Editing a minibinder against a bacterial DUF3782 domain-containing protein

An arginine stands beside a strip of methionines, leucines and isoleucines on the target, a bacterial DUF3782 domain-containing protein. What should a binder offer a helical surface that puts charge so close to oily side chains?

The target sequence: MDRVEAALERLAQEQARTGERMANLMRIVPDIQDTLRAIRDRQLELTYRERAGAYFGPLLRRVRAISPTEIEDDLEAHLSAEEFRDVLLLDLLVRGWPRYLPDAPQVWLAVEVSGVIDRHDVERAQRRAGHLSQAGYVALPAVAGERATEGAEAMAQKEGVLLVLDGQTSFWEQALERVLAGE

The starting binder, 73 residues long: SSEERIDASYRDYDRLQALIAEWHRVERREAASGGEEAAALNEEGARLVDEAIATGDRISRRLKELIEEMRRQ

That arginine, the target's R21, forms a salt bridge with the binder's D50, and two binder helices lie along the site. Every structure and binding effect here is computed, and none is measured. Each design is made by editing the running best, initially the starting binder. Edited residues are always the binder's, and the residues they touch are the target's.

Design 1. The binder's I6 rests on target I39, R40 and Q43, its Y13 on V29, I32, Q33 and L36, and its N42 on L11. Do I6W, Y13W and N42R weaken or strengthen binding? Result: They weaken predicted binding greatly, and the start remains the running best. No reliable pose emerges, so the new contacts are unknown. All three side chains grow, and they may overfill places that are already snug.

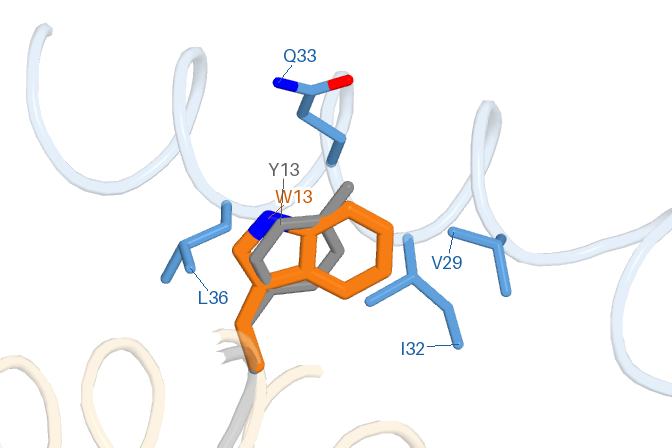
Y13W is overlaid on the earlier pose, with the old side chain gray, the new one orange, and target V29, I32, Q33 and L36 blue. These views use one predicted model apiece and draw its polar contacts as dashes; the discussion ignores those that don't recur across predictions.

Design 2. The binder's W23 covers target G19 and M22, its E27 grazes Q15, and its A38 has no steady partner. Do W23F, E27I and A38E leave binding intact? Result: Yes, essentially untouched in the prediction, and the edits are not kept. F23 lies on target T18 and M22, I27 makes no lasting contact, and E38 hydrogen-bonds to Q15. A smaller ring seems adequate at position 23, though the new bond could mask a loss.

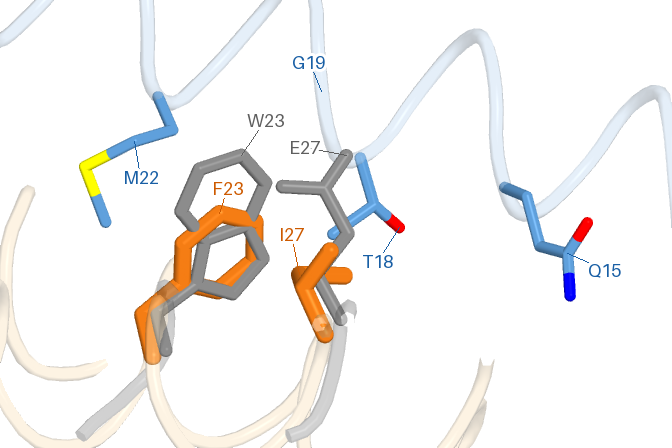
W23F and E27I appear with target Q15, T18, G19 and M22.

Design 3. The binder's Y13 lies across target V29, I32, Q33 and L36, its G56 brushes I32, and its L66 meets I39. Is binding better after Y13H, G56F and L66V, or not? Result: Not. It is predicted to be far worse. F56 reaches target L25, I28 and I32, but H13 loses V29 and V66 scarcely reaches I39. The added ring may fail to repay the lost packing, or may itself crowd the interface.

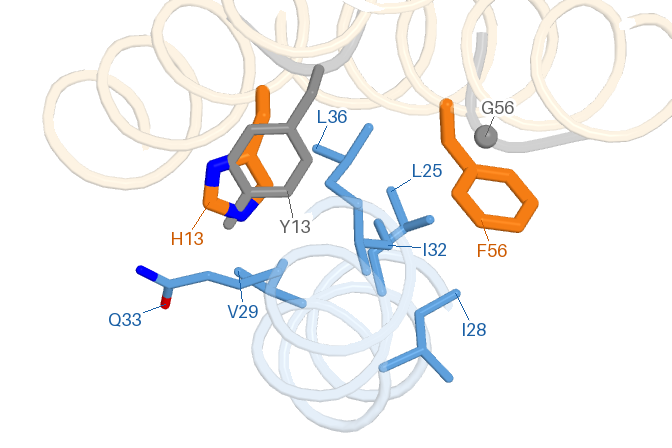
Y13H and G56F appear with target L25, I28, V29, I32, Q33 and L36.

Design 4. The binder's L16 skims target L25 and V29, its E27 skims Q15, and its D50 pairs with R21. Is the L16R, E27A, D50I design worse at binding than the running best? Result: Yes, much worse, as modelled. The binder sits differently, with R16 against target I32 and L36 and hydrogen-bonded to the backbone of V29. Neither A27 nor I50 holds a contact. Removing the salt bridge while bringing a charge to the oily strip plausibly disfavors the original arrangement.

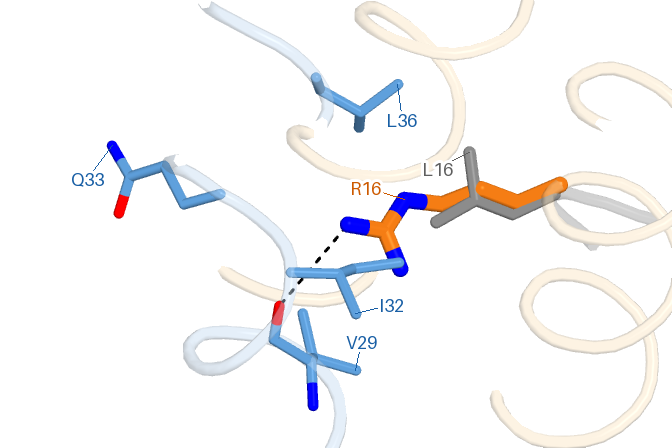
L16R appears with target V29, I32, Q33 and L36, the old binder overlaid on the new pose.

Design 5. The binder's E27 only grazes target Q15, as its A46 does T18 and its A52 does M22 and L25. Would E27Q, A46L and A52Y leave it binding any differently? Result: Yes, it is expected to bind far more weakly. The complex cannot be placed with confidence. Perhaps the alanines occupy spaces too tight for leucine or tyrosine, since light contact need not mean spare room.

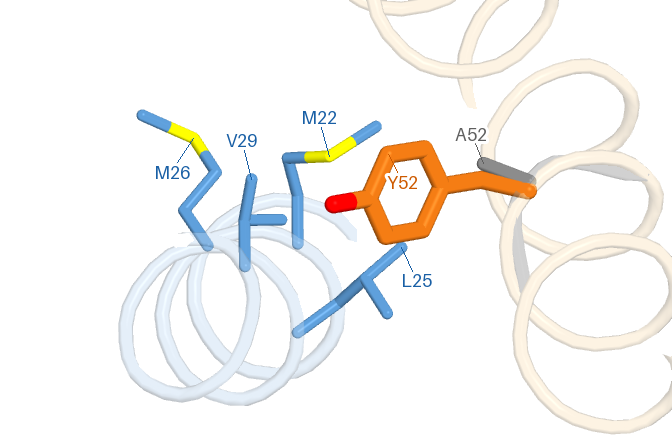
A52Y is overlaid on the earlier pose beside target M22, L25, M26 and V29.

Design 6. The binder's Y10 leans on target L36 and R40, while its E3 brushes R40 and Q43 and its Q73 brushes L46. If E3K, Y10F and Q73H were the only differences, would binding remain the same? Result: No, predicted binding increases, and this becomes the running best. F10 keeps both partners and adds target R37, K3 just reaches E146, and H73 has no steady partner. Binder I59 also settles on I32. Shedding the hydroxyl may let the ring fit better along the arginines' hydrocarbon stems, and lysine may suit the acidic E146, but neither edit is tested alone.

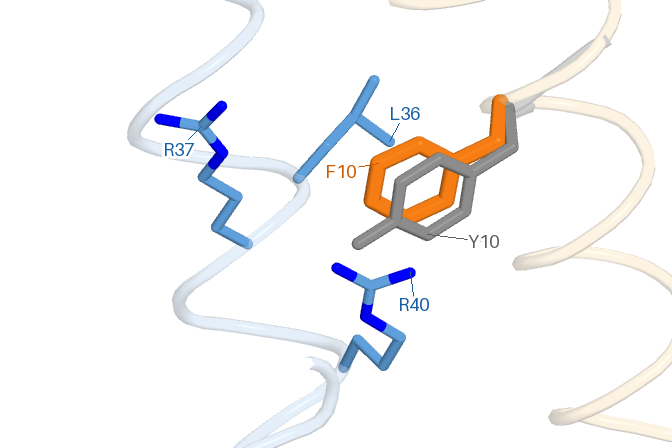
Y10F appears with target L36, R37 and R40, the old binder overlaid on the new pose.

Design 7. The binder's W23 contacts target G19 and M22, its L63 contacts T35, L36 and I39, and its M70 contacts I39 and R42. Do W23Y, L63A and M70L weaken or strengthen binding? Result: They strengthen computed binding, and all three join the running best. Y23 rests on target T18 and M22, A63 only skims T35 and I39, and L70 spans I39, R42, Q43 and L46. Binder S9 and I59 both gain L36. Leucine's broader packing may help, and a smaller residue 63 may let its neighbors approach.

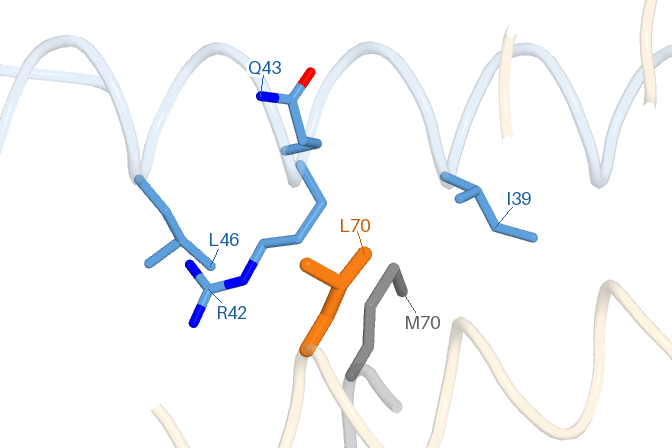
M70L appears with target I39, R42, Q43 and L46.

Design 8. The binder's L16 lightly touches target L25, V29 and I32, its Y23 sits on T18 and M22, and its L66 on I39. Do L16Y, Y23R and L66S leave binding intact? Result: Yes, predicted strength is about the same, so the running best stands. Yet the pose changes. Y16 meets target I32 and L36, hydrogen-bonding to the former's backbone, R23 meets I39 and hydrogen-bonds to Q43, and S66 lies on M22. This tie therefore says little about what the original pose tolerates.

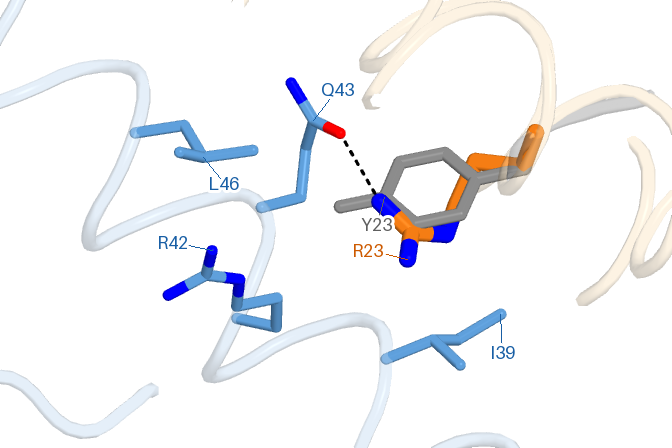
Y23R appears with target I39, R42, Q43 and L46, the old binder overlaid on the new pose.

Design 9. The binder's F10 lies against target L36, R37 and R40, its S60 grazes I32, and its L70 spans I39, R42, Q43 and L46. Is binding better after F10Y, S60R and L70S, or not? Result: Not. The prediction is worse. Y10 hydrogen-bonds to the backbone of target L36 but loses R37, R60 meets I28 and I32, and S70 merely brushes R42 and L46. The running best's salt bridge from binder K3 to target E146 disappears, as does the packing of S9 on L36. These losses probably outweigh the gains.

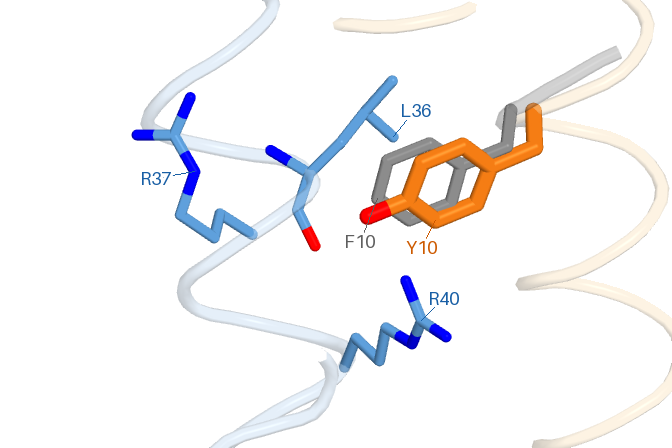
F10Y appears with target L36, R37 and R40.

Design 10. The binder's K3 pairs with target E146, its N42 touches L11 and Q15, and its L70 covers I39, R42, Q43 and L46. Is the K3R, N42Y, L70T design worse at binding than the running best? Result: Yes, it is computed to be worse. Y42 adds packing on target E14 and hydrogen bonds to that residue's backbone and to T18. However, R3 hardly reaches E146, and T70 keeps only R42. Once more, a small polar residue at position 70 is a plausible cost, alongside the lost salt bridge.

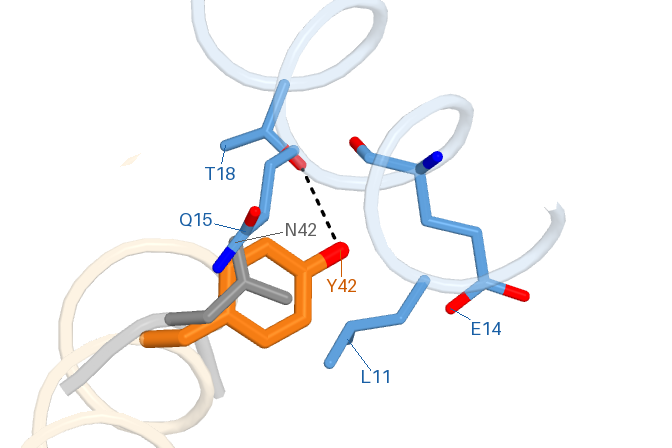
N42Y appears with target L11, E14, Q15 and T18.

Design 11. The binder's I6 presses on target I39, R40 and Q43, its F10 on L36, R37 and R40, and its A46 skims T18. Would I6M, F10A and A46L leave it binding any differently? Result: Yes, far more weakly by prediction, with no dependable pose to inspect. Deleting the ring probably removes important packing, though A46L, shared with design 5, is also suspect.

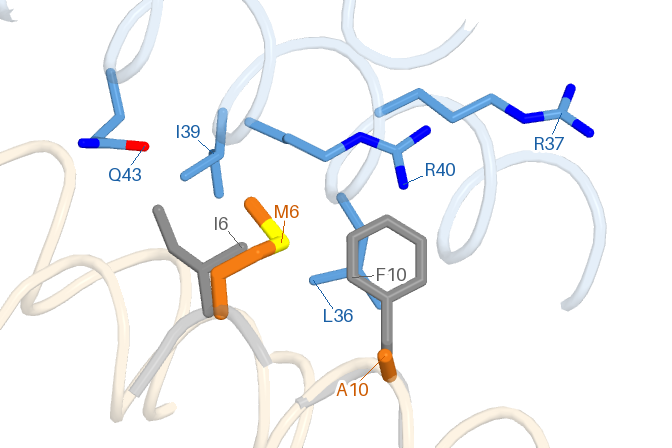
I6M and F10A are overlaid on the earlier pose beside target L36, R37, I39, R40 and Q43.

Design 12. The binder's L16 brushes target L25, V29 and I32, its E30 rests on Q15, and its I59 on I32 and L36. If L16E, E30S and I59A were the only differences, would binding remain the same? Result: No, modelled binding falls sharply, and the pose is too uncertain to assign contacts. A carboxylate beside oily residues is costly to strip of water, and shortening I59 may compound the harm.

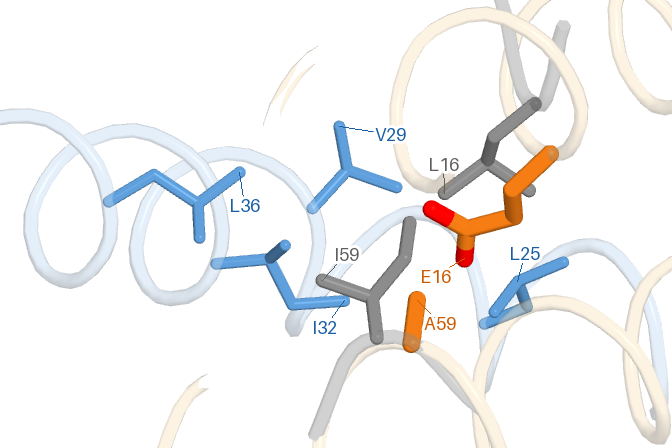
L16E and I59A are overlaid on the earlier pose beside target L25, V29, I32 and L36.

Design 13. The binder's Y23 contacts target T18 and M22, its E30 contacts Q15, and its terminal H73 now contacts L46. Do Y23W, E30W and H73Q weaken or strengthen binding? Result: Neither; predicted binding is about steady, and the edits are dropped. W23 covers target G19 and M22, W30 covers A12 and Q15, and Q73 retains L46. These positions appear fairly tolerant, with each aromatic tried at 23 able to reach M22.

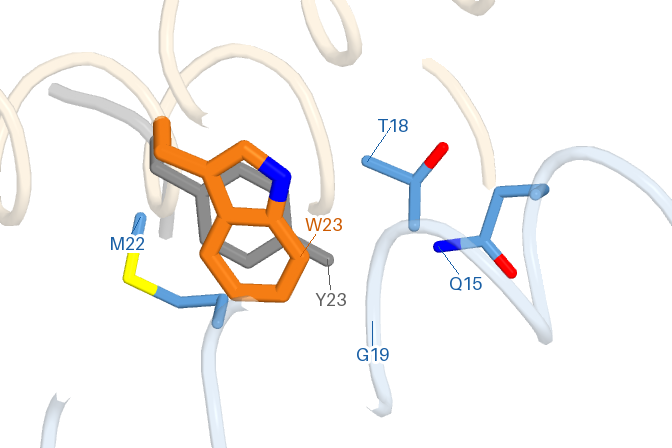
Y23W appears with target Q15, T18, G19 and M22.

Design 14. The binder's F10 meets target L36, R37 and R40, its Y23 meets T18 and M22, and its T55 has no regular partner. Do F10Y, Y23W and T55I leave binding intact? Result: No, they impair predicted binding. W23 lies on target G19 and M22, and I55 stays unengaged. Y10 again trades R37 for a hydrogen bond to the backbone of L36, and binder K3 and S9 again lose their salt bridge and packing. The echo of design 9 points toward the hydroxyl, without isolating it.

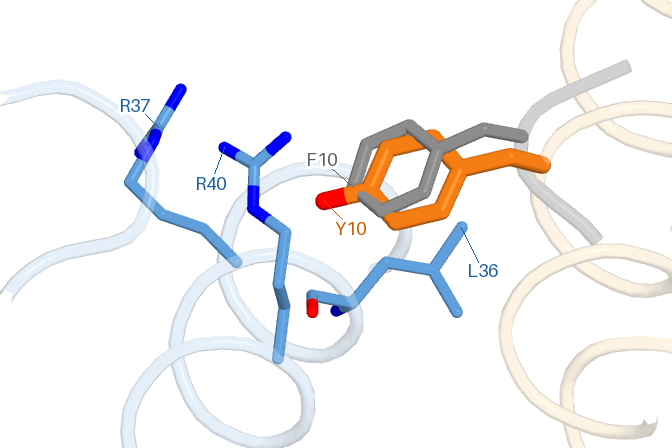
F10Y is shown beside target L36, R37 and R40.

Design 15. The binder's Y13 covers target V29, I32, Q33 and L36, its L16 grazes L25, V29 and I32, and its Y23 rests on T18 and M22. Is binding better after Y13H, L16A and Y23F, or not? Result: Not. It is predicted to be much worse, and no trustworthy pose is found. Since design 2 tolerates F23, the likelier cause is thinner hydrophobic cover from positions 13 and 16.

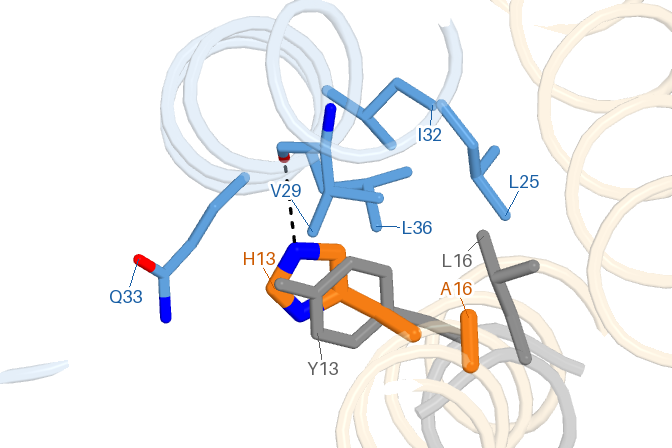
Y13H and L16A appear with target L25, V29, I32, Q33 and L36.

The overall best is design 7, which carries E3K, Y10F, W23Y, L63A, M70L and Q73H. It is predicted to bind better than the start, with a confidently modelled interface.

Its sequence: SSKERIDASFRDYDRLQALIAEYHRVERREAASGGEEAAALNEEGARLVDEAIATGDRISRRAKELIEELRRH

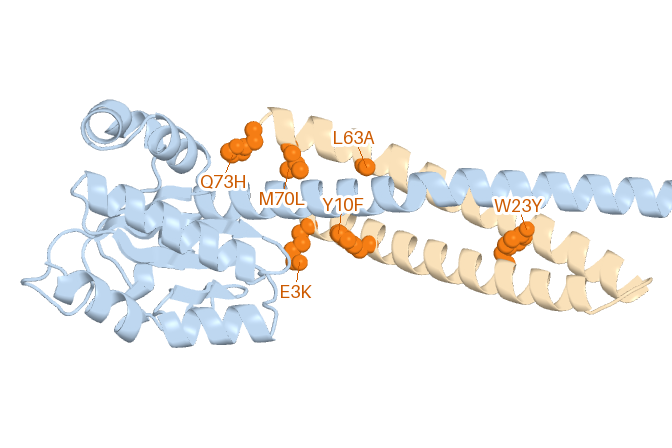
The final complex shows the target in pale blue and the binder in pale orange, with side chains changed from the start as orange spheres.

What, then, does this target want? The predictions favor continuous hydrophobic cover of its M22, V29, I32, L36 and I39. On the binder's first helix, that means isoleucine at 6, phenylalanine rather than tyrosine at 10, tyrosine at 13, leucine at 16 and an aromatic ring at 23. On the second, it means aliphatic side chains at 49, 59, 66 and 67 and leucine at 70, with alanine sufficient at 63. The favored design also matches charges, pairing binder D50 with target R21 and binder K3 with target E146.

Because the edits come in groups, each preference is an inference. With that caution, the predictions argue against charge at binder position 16, histidine or tryptophan at 13, small polar residues at 70, and extra bulk at 46 or 52. They favor preserving close packing over trading it for additional hydrogen bonds.